Interviewer: What surface does the binder cover on this target, an M15 family metallopeptidase from Catenibacterium?

The target sequence is: MRRIIYIITALLIVSCAYKSTCIESYQKEKKVRHPGELLILVNDRNKIPDTWNTNLVQLPNGKQIDQRVYPYLMRMTEDAKKDGCRIAIASAYRSNEKQVSLYNTKCAFYQSQGYDNKTSQKKASQWVSQPGTSEHQLGLSVDLVSYDYQLLDKKQEETKEQKWLMNHCAQYGFILRYPVSKRGYTHVNYDPWHYRCVGKDDAVEIMNKGICLEEYLNIKHNKNTI

The starting 93-residue minibinder is: DELERLRRELVEAMLRFLEQYYKSGTGDVPESVRKLIREKARRLADALRSRGGGSPERERLAEILISLTSSSRVSDEEAAELERKFFELAAER

Predicted starting complex, target first:
Amino acid sequence: MRRIIYIITALLIVSCAYKSTCIESYQKEKKVRHPGELLILVNDRNKIPDTWNTNLVQLPNGKQIDQRVYPYLMRMTEDAKKDGCRIAIASAYRSNEKQVSLYNTKCAFYQSQGYDNKTSQKKASQWVSQPGTSEHQLGLSVDLVSYDYQLLDKKQEETKEQKWLMNHCAQYGFILRYPVSKRGYTHVNYDPWHYRCVGKDDAVEIMNKGICLEEYLNIKHNKNTI
Amino acid sequence: DELERLRRELVEAMLRFLEQYYKSGTGDVPESVRKLIREKARRLADALRSRGGGSPERERLAEILISLTSSSRVSDEEAAELERKFFELAAER
């Protein structure tokens, strides 16, 4: 009788441990599979959450983007083409490894100009987000260029493609993420190629007000505070 | 001096290449970016030859960079080699 009680107790303990492990694994897997919100804020002060999850799909050029962004991005580029604007997707989803390499390369450039490590990192971060703080790692941002001018520099703004994008991106759920004169809020210099998906209603409000995402979210926070 | 100016111009072209390579994620780098690095590499190599005081390592670097940037798609191995040369060249001054 004592041996049977120990065997039954051991089986119950193993069963409880197995169920608990399955519940934790299921909850962890479900949390990882649940897509994060489109309106997420990521910048030098707001890192990508460890729980961030997205379903990436492949673009025609082999780059990847969040599944929710894909139909709007494709529609935007096709409508631009109908208006005589040829857009190339220079960047979309970027892995943490690529972001590390990109950031380190920019730091090394400033170090070659004679800046110390701290100053080089500060200067680099105004152009290239530190790893874990780039919207490209969310799968929600794209670098868009004119097919006829594919350099990522200020001359992008002079192209008919960028003029089209700045006037039309909002109806497709995109914003110009780092607009001119907003570095005080974004800590990133003007990038006339970086478009962020936030969804149509929010994108239209942001672009109509001529503000950045940081300003927009601060306004929404204040409206919710009494 | 002119050699130092040409070195800095090459470093800047290599930076543009690496930035667009990493941003691409798929190994494609636009011809305008690849052409720029080839032009700067050739100018540095030509200046070294004409002065007779050139480094064989700098002339070989130019040949390597011209070869690495001749194709529209760059392998991870080719990009890693270009990155190593970038850090070496950027650190010289």

Designer: It covers one face of a target helix, from Lys98 to Phe109, plus neighbouring strands and loops bearing Lys63, Ser91, Arg94 and Gln150 to Asp153. The binder's first and fourth helices supply most contacts. All structures and binding effects here are computed, and only experiments could confirm them.

Interviewer: Each step changes the best design so far, the reference. Is p.Leu15His with p.Tyr22Arg and p.Pro30Ala worth pursuing?

Designer: No, it is predicted to bind far worse. In the first helix, His15 gains a hydrogen bond to target Lys106 but loses leucine's contact with Thr105, while Arg22 hydrogen-bonds to target Ser101. In the loop, Ala30 lets go of target Gln150. The new polar bonds apparently cannot repay the lost packing.

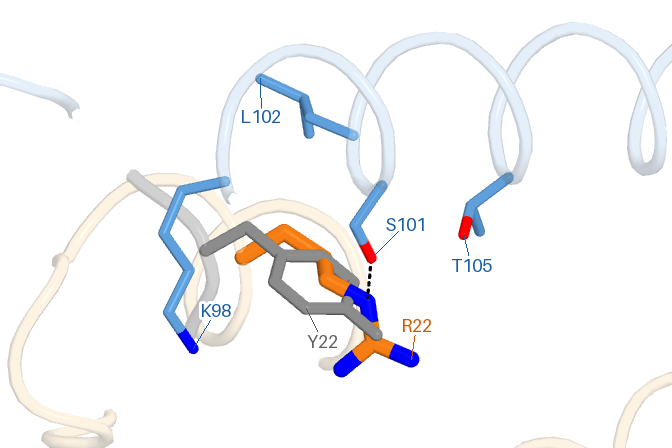
The p.Tyr22Arg site near target Lys98, Ser101, Leu102 and Thr105, with the old side chain gray, the new one orange and target residues blue. Here and below, any dashes link polar atoms that lie close in one sampled model; some don't hold up in repeat predictions, and the text doesn't count them.

Interviewer: Does p.Glu83Met with p.Phe87Trp give the target a stronger partner?

Designer: No, a much weaker one is predicted. In the reference's fourth helix, Glu83 grazes target Thr105 and Phe87 rests on Ala108. Tryptophan might be too bulky there, but the variant has no reliable placement from which to judge.

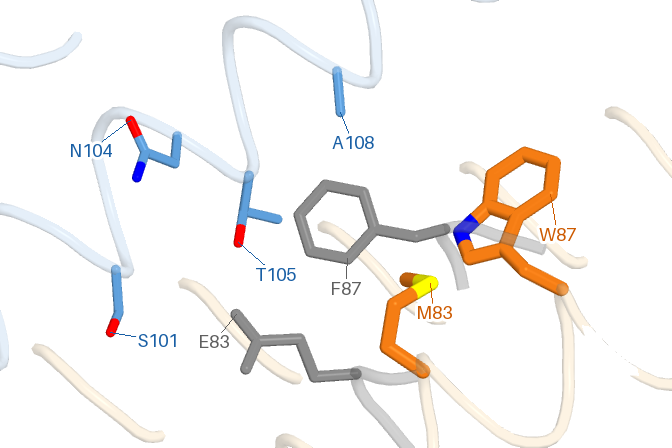
The p.Phe87Trp and p.Glu83Met sites, overlaid on the earlier pose, near target Ser101, Asn104, Thr105 and Ala108.

Interviewer: Classify p.Glu12Ile with p.Lys23Leu and p.Ala90His: stronger, weaker or unchanged?

Designer: Weaker, by prediction. Binder Lys23, in the first helix, hydrogen-bonds through the backbone with target Ser91 and lies against Arg94, Leu102 and Leu152. Leucine meets only Leu152 and Trp193. Ile12 leaves target Phe109, His90 makes no lasting contact, and the binder shifts.

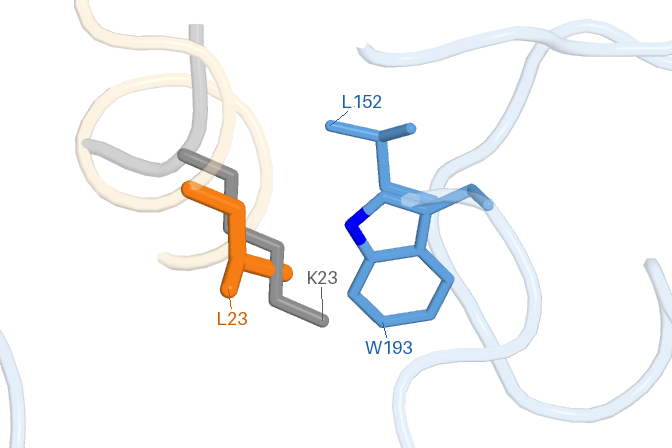
The p.Lys23Leu site, with the old binder overlaid on the new pose, near target Leu152 and Trp193.

Interviewer: Against the reference, does p.Leu15Gly with p.Lys23Leu and p.Phe87Tyr improve binding?

Designer: No, predicted binding declines sharply. Glycine removes the side chain that spans target Thr105, Lys106 and Phe109, and tends to destabilize helices. Leu23 again lacks the bond to target Ser91, while Tyr87 stays on Ala108. The losses at 15 and 23 are the likelier causes.

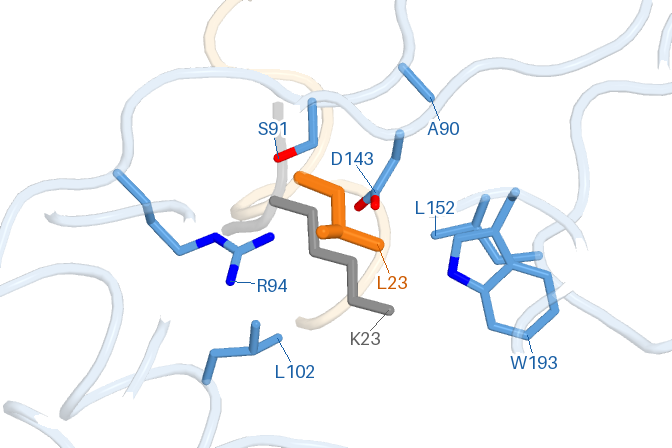
The p.Lys23Leu site near target Ser91, Arg94, Leu102 and Leu152.

Interviewer: Does p.Pro30His hold the target more tightly?

Designer: Seemingly not; the modelled grip stays similar. Histidine lies against target Gln150 just as proline does. Binder Thr26 picks up target Gly62 while binder Gln20 loses its contacts, and the reference stands.

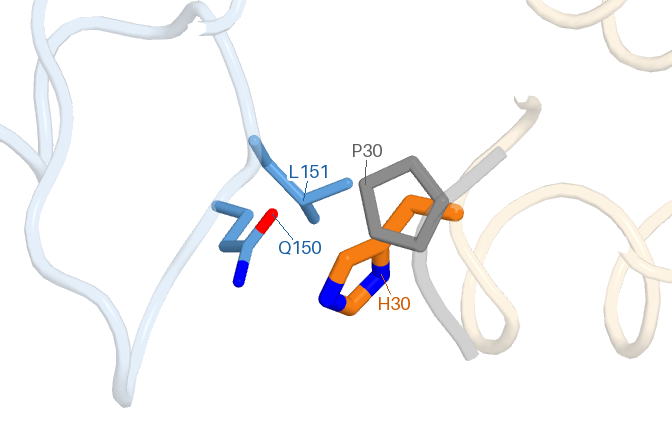
The p.Pro30His site near target Gln150 and Leu151.

Interviewer: What is the expected effect of p.Tyr22Leu with p.Lys23Ile and p.Glu63Asp?

Designer: It is expected to diminish binding greatly. Leu22 still touches target Ser101 and Leu102, but Ile23 loses the Ser91 hydrogen bond and the contacts with Arg94 and Leu152. Binder Thr26 also releases target Lys63. The binder's own position 63, in its third helix, has no lasting contact either way.

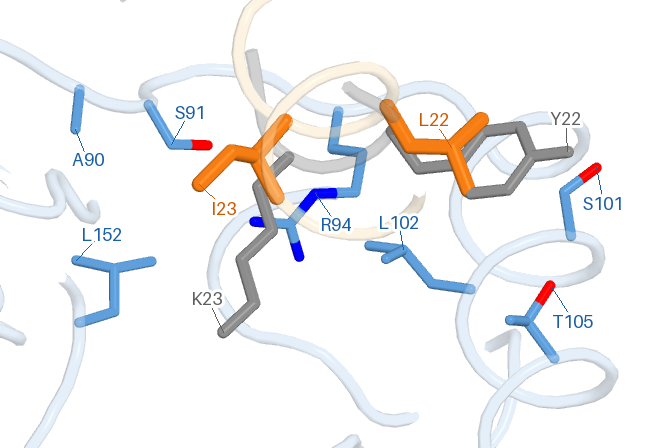
The p.Lys23Ile and p.Tyr22Leu sites near target Ser91, Arg94, Ser101 and Leu102.

Interviewer: Is p.Lys23Arg worth pursuing?

Designer: No, it is predicted to bind worse. Arginine keeps the bond to target Ser91 and adds a salt bridge to Asp143, but loses Leu152 and brings its positive charge close to Arg94. Repulsion and bulk plausibly outweigh the bridge, so even a conservative substitution can cost something.

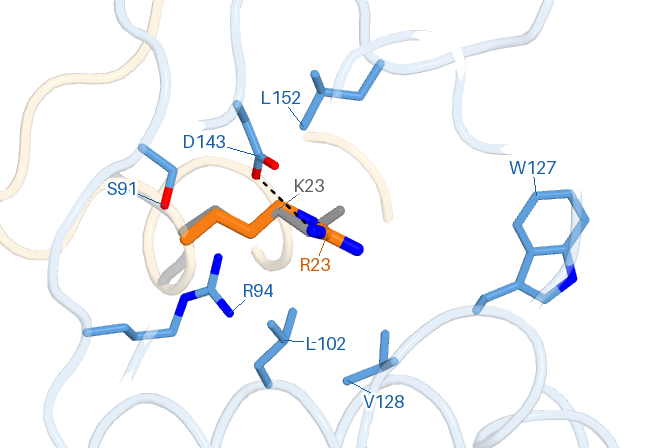
The p.Lys23Arg site near target Ser91, Arg94, Leu102 and Asp143.

Interviewer: Does p.Arg16Asp with p.Lys23Ile make a stronger partner?

Designer: No, a far weaker one in the model. The charge reversal in the first helix removes binder Arg16's salt bridge to target Asp153, and Ile23 touches only target Ser91. The binder moves, and its Gln20 and Thr26 lose their hydrogen bonds.

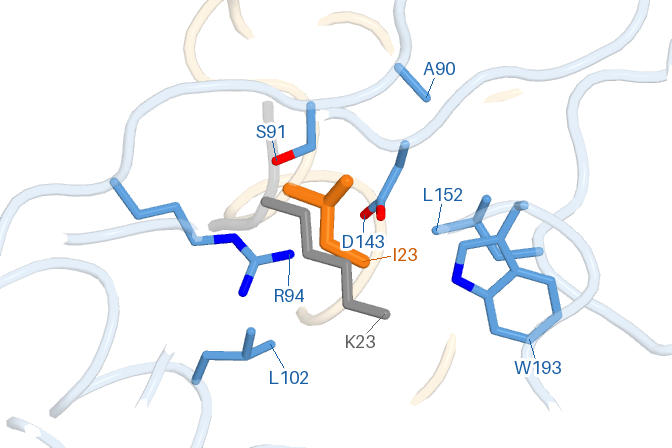
The p.Lys23Ile site near target Ser91, Arg94, Leu102 and Leu152.

Interviewer: Where does p.Lys23Arg with p.Ser32Glu and p.Glu83Val fall: stronger, weaker or unchanged?

Designer: Much weaker, as computed. Arg23 again sits near the like-charged target Arg94, now without the salt bridge. Glu32, in the second helix, gains packing on target Leu151, but Val83 makes no lasting contact. The pose shifts, pulling binder Phe86 and Phe87 off target Phe109 and Ala108.

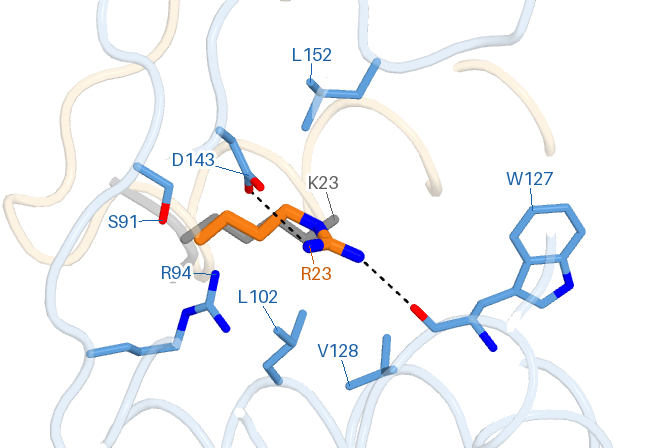
The p.Lys23Arg site near target Ser91, Arg94, Asp143 and Leu152.

Interviewer: Does p.Glu19Thr with p.Phe87Tyr improve binding?

Designer: Yes, predicted binding improves, and this becomes the reference. Thr19, in the first helix, keeps the contact with target Leu102 but gives up glutamate's salt bridge to Lys106. Tyr87 rests on target Ala108 as phenylalanine does. These contacts don't explain the gain, and neither substitution can be credited alone.

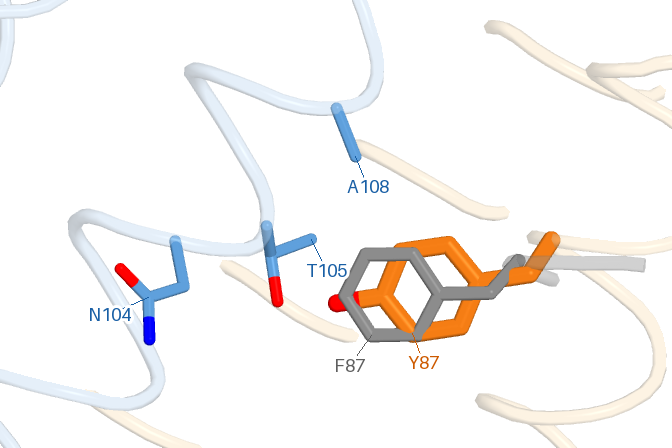
The p.Phe87Tyr site near target Asn104, Thr105 and Ala108.

Interviewer: Does p.Val11Leu with p.Thr19Asp and p.Gln20Arg hold on more tightly?

Designer: Seemingly yes; the modelled grip tightens, and all three carry forward into a new reference. The longer Leu11 settles against target Phe109, which valine only brushes. Asp19 stays on target Leu102. Arg20 keeps the hydrogen bond to target Gln150's backbone and the packing on Leu152, though not the bond to Leu152. Binder Tyr87 also reaches target Thr105. Better nonpolar coverage may help, although some contacts elsewhere lapse, including binder Asp76's salt bridge to target Lys98.

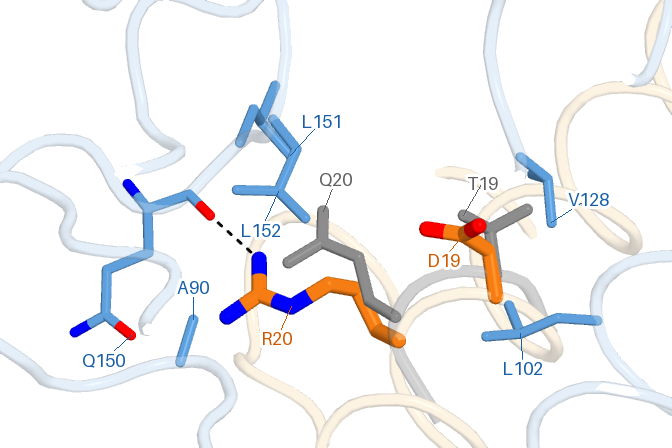
The p.Gln20Arg and p.Thr19Asp sites near target Leu102, Gln150, Leu151 and Leu152.

Interviewer: What should we expect from p.Leu11Ile with p.Tyr22Ser?

Designer: Binding is expected to diminish greatly, and no trustworthy pose emerges. In the reference, Tyr22 spreads across target Lys98, Ser101, Leu102 and Thr105, an area serine is too small to cover. Isoleucine's different branching might also fit target Phe109 less well.

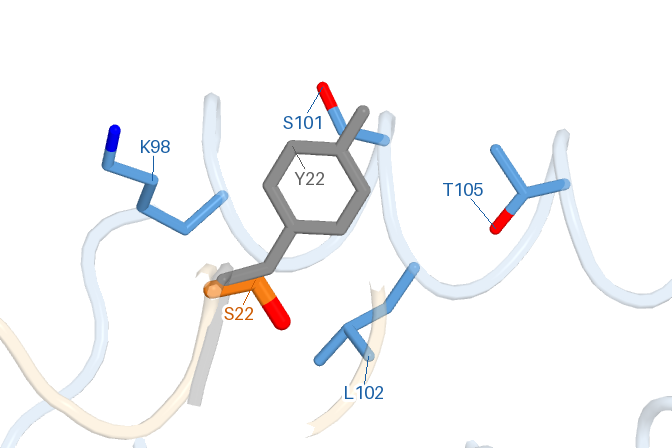
The p.Tyr22Ser site, overlaid on the earlier pose, near target Lys98, Ser101, Leu102 and Thr105.

Interviewer: Is p.Leu36His worth pursuing?

Designer: Not for binding, which is predicted to stay about level. Neither residue at this second-helix position holds steadily to the target. Binder Arg16's salt bridge to target Asp153 disappears at no evident cost, suggesting it is dispensable. Leucine stays.

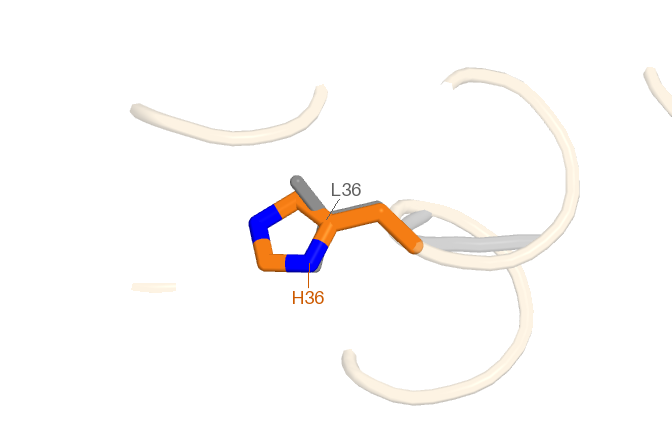
The p.Leu36His site, with no target residue close enough to draw.

Interviewer: Does p.Arg7Pro with p.Leu15Met and p.Tyr22Lys make a stronger partner?

Designer: No, a far weaker one is predicted. The binder shifts and none of the new residues keeps a stable contact, so the packing of Leu15 and Tyr22 on the target helix is gone. Proline may distort the binder's first helix, and Lys22 could be repelled by target Lys98, but the effects cannot be separated.

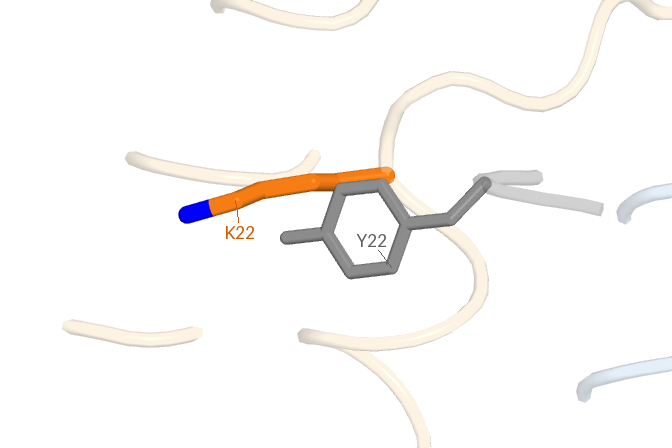
The p.Tyr22Lys site, with the old binder overlaid on the new pose and no target residue close enough to draw.

Interviewer: Classify p.Tyr22Phe: stronger, weaker or unchanged?

Designer: Essentially unchanged in the prediction, so tyrosine stays. Phenylalanine keeps target Ser101 and Leu102 while losing Lys98 and Thr105. The hydroxyl therefore seems optional. The ring may matter more, since every nonaromatic replacement belongs to a much poorer variant, though always alongside other substitutions.

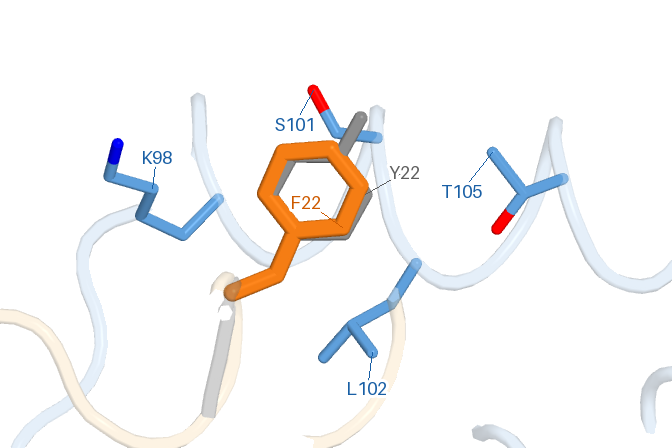
The p.Tyr22Phe site near target Lys98, Ser101, Leu102 and Thr105.

Interviewer: Does p.Ala45Arg improve on the reference?

Designer: Yes, computed binding improves, making this the new reference. Position 45, in the second helix, has no lasting target contact before or after, so the effect is presumably indirect. Binder Val33 now meets target Gln150 and Leu151, and binder Glu83 hydrogen-bonds to target Ser101, while Arg16's salt bridge lapses. How arginine brings this about is unclear.

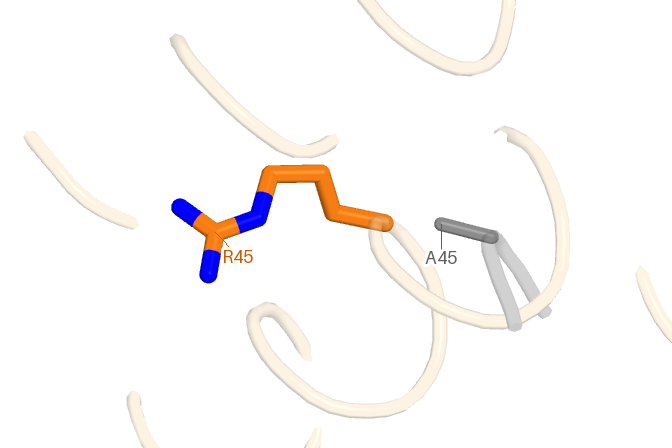
The p.Ala45Arg site, with no target residue close enough to draw.

Interviewer: Does p.Arg7Met with p.Glu12His and p.Ala90Asp hold on more tightly?

Designer: Seemingly not; the modelled grip loosens greatly. His12 still touches target Phe109, but binder Leu11 no longer does, and Met7 loses arginine's faint contact with target Ser112. Asp90 leaves target Ala108, perhaps because a charge suits that nonpolar spot poorly. Binder Glu83's bond to target Ser101 also goes.

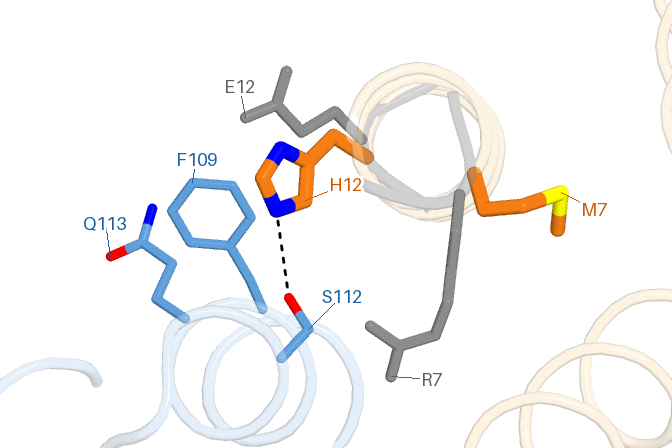
The p.Glu12His and p.Arg7Met sites, with the old binder overlaid on the new pose, near target Phe109, Ser112 and Gln113.

Interviewer: What is the expected effect of p.Asp76Ala?

Designer: It is expected to diminish binding. In this reference, Asp76 in the fourth helix again forms its salt bridge with target Lys98, while alanine makes no lasting contact. With nothing else substituted, losing that charge pair is the likely cause.

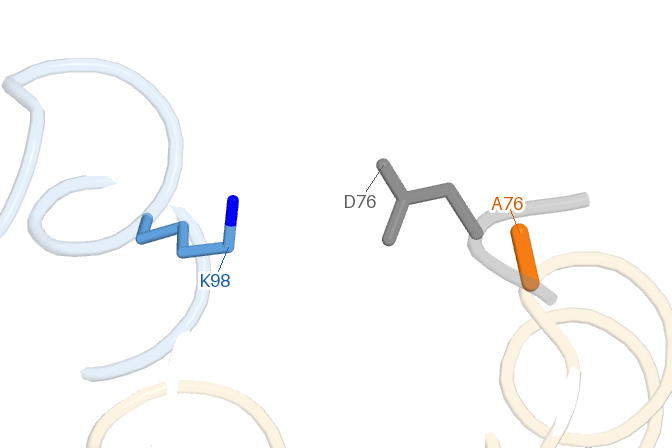
The p.Asp76Ala site near target Lys98.

Interviewer: Which design comes out best overall?

Designer: The one carrying p.Val11Leu, p.Glu19Asp, p.Gln20Arg, p.Ala45Arg and p.Phe87Tyr relative to the start. It is predicted to bind far better than the starting design, with a confidently modelled interface.

Its sequence is: DELERLRRELLEAMLRFLDRYYKSGTGDVPESVRKLIREKARRLRDALRSRGGGSPERERLAEILISLTSSSRVSDEEAAELERKFYELAAER

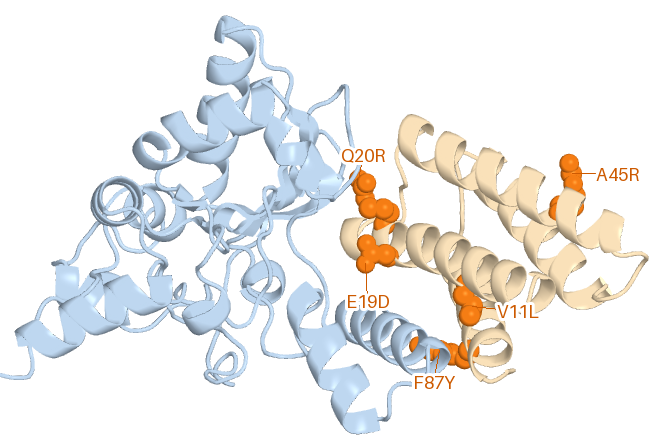
The whole final complex, with the target pale blue, the binder pale orange and side chains that differ from the start as orange spheres.

Interviewer: What does this target want from a binder?

Designer: The predictions favor nonpolar and aromatic coverage of its helix. Binder Leu11, Leu15 and Phe86 gather around target Phe109, a ring at binder position 22 covers Ser101 and Leu102, and binder Tyr87 and Ala90 sit on Ala108. They favor lysine at binder position 23, beside target Ser91 and Arg94, over every replacement tried, and an acid at 76 facing target Lys98.

Around that core, binder Thr26 and Asp28 engage target Lys63, Arg20 bonds to target Gln150's backbone, and Glu83 bonds to target Ser101. Short side chains are accepted at binder position 19, and arginine helps at 45, apparently indirectly. Salt bridges to target Lys106 and Asp153 look expendable.

The clearest things to avoid are arginine at binder position 23 and stripping the charge from 76. On the less direct evidence of combined substitutions, the predictions also discourage replacing Leu15, removing the ring at 22, enlarging 87 to tryptophan, or putting aspartate at 90.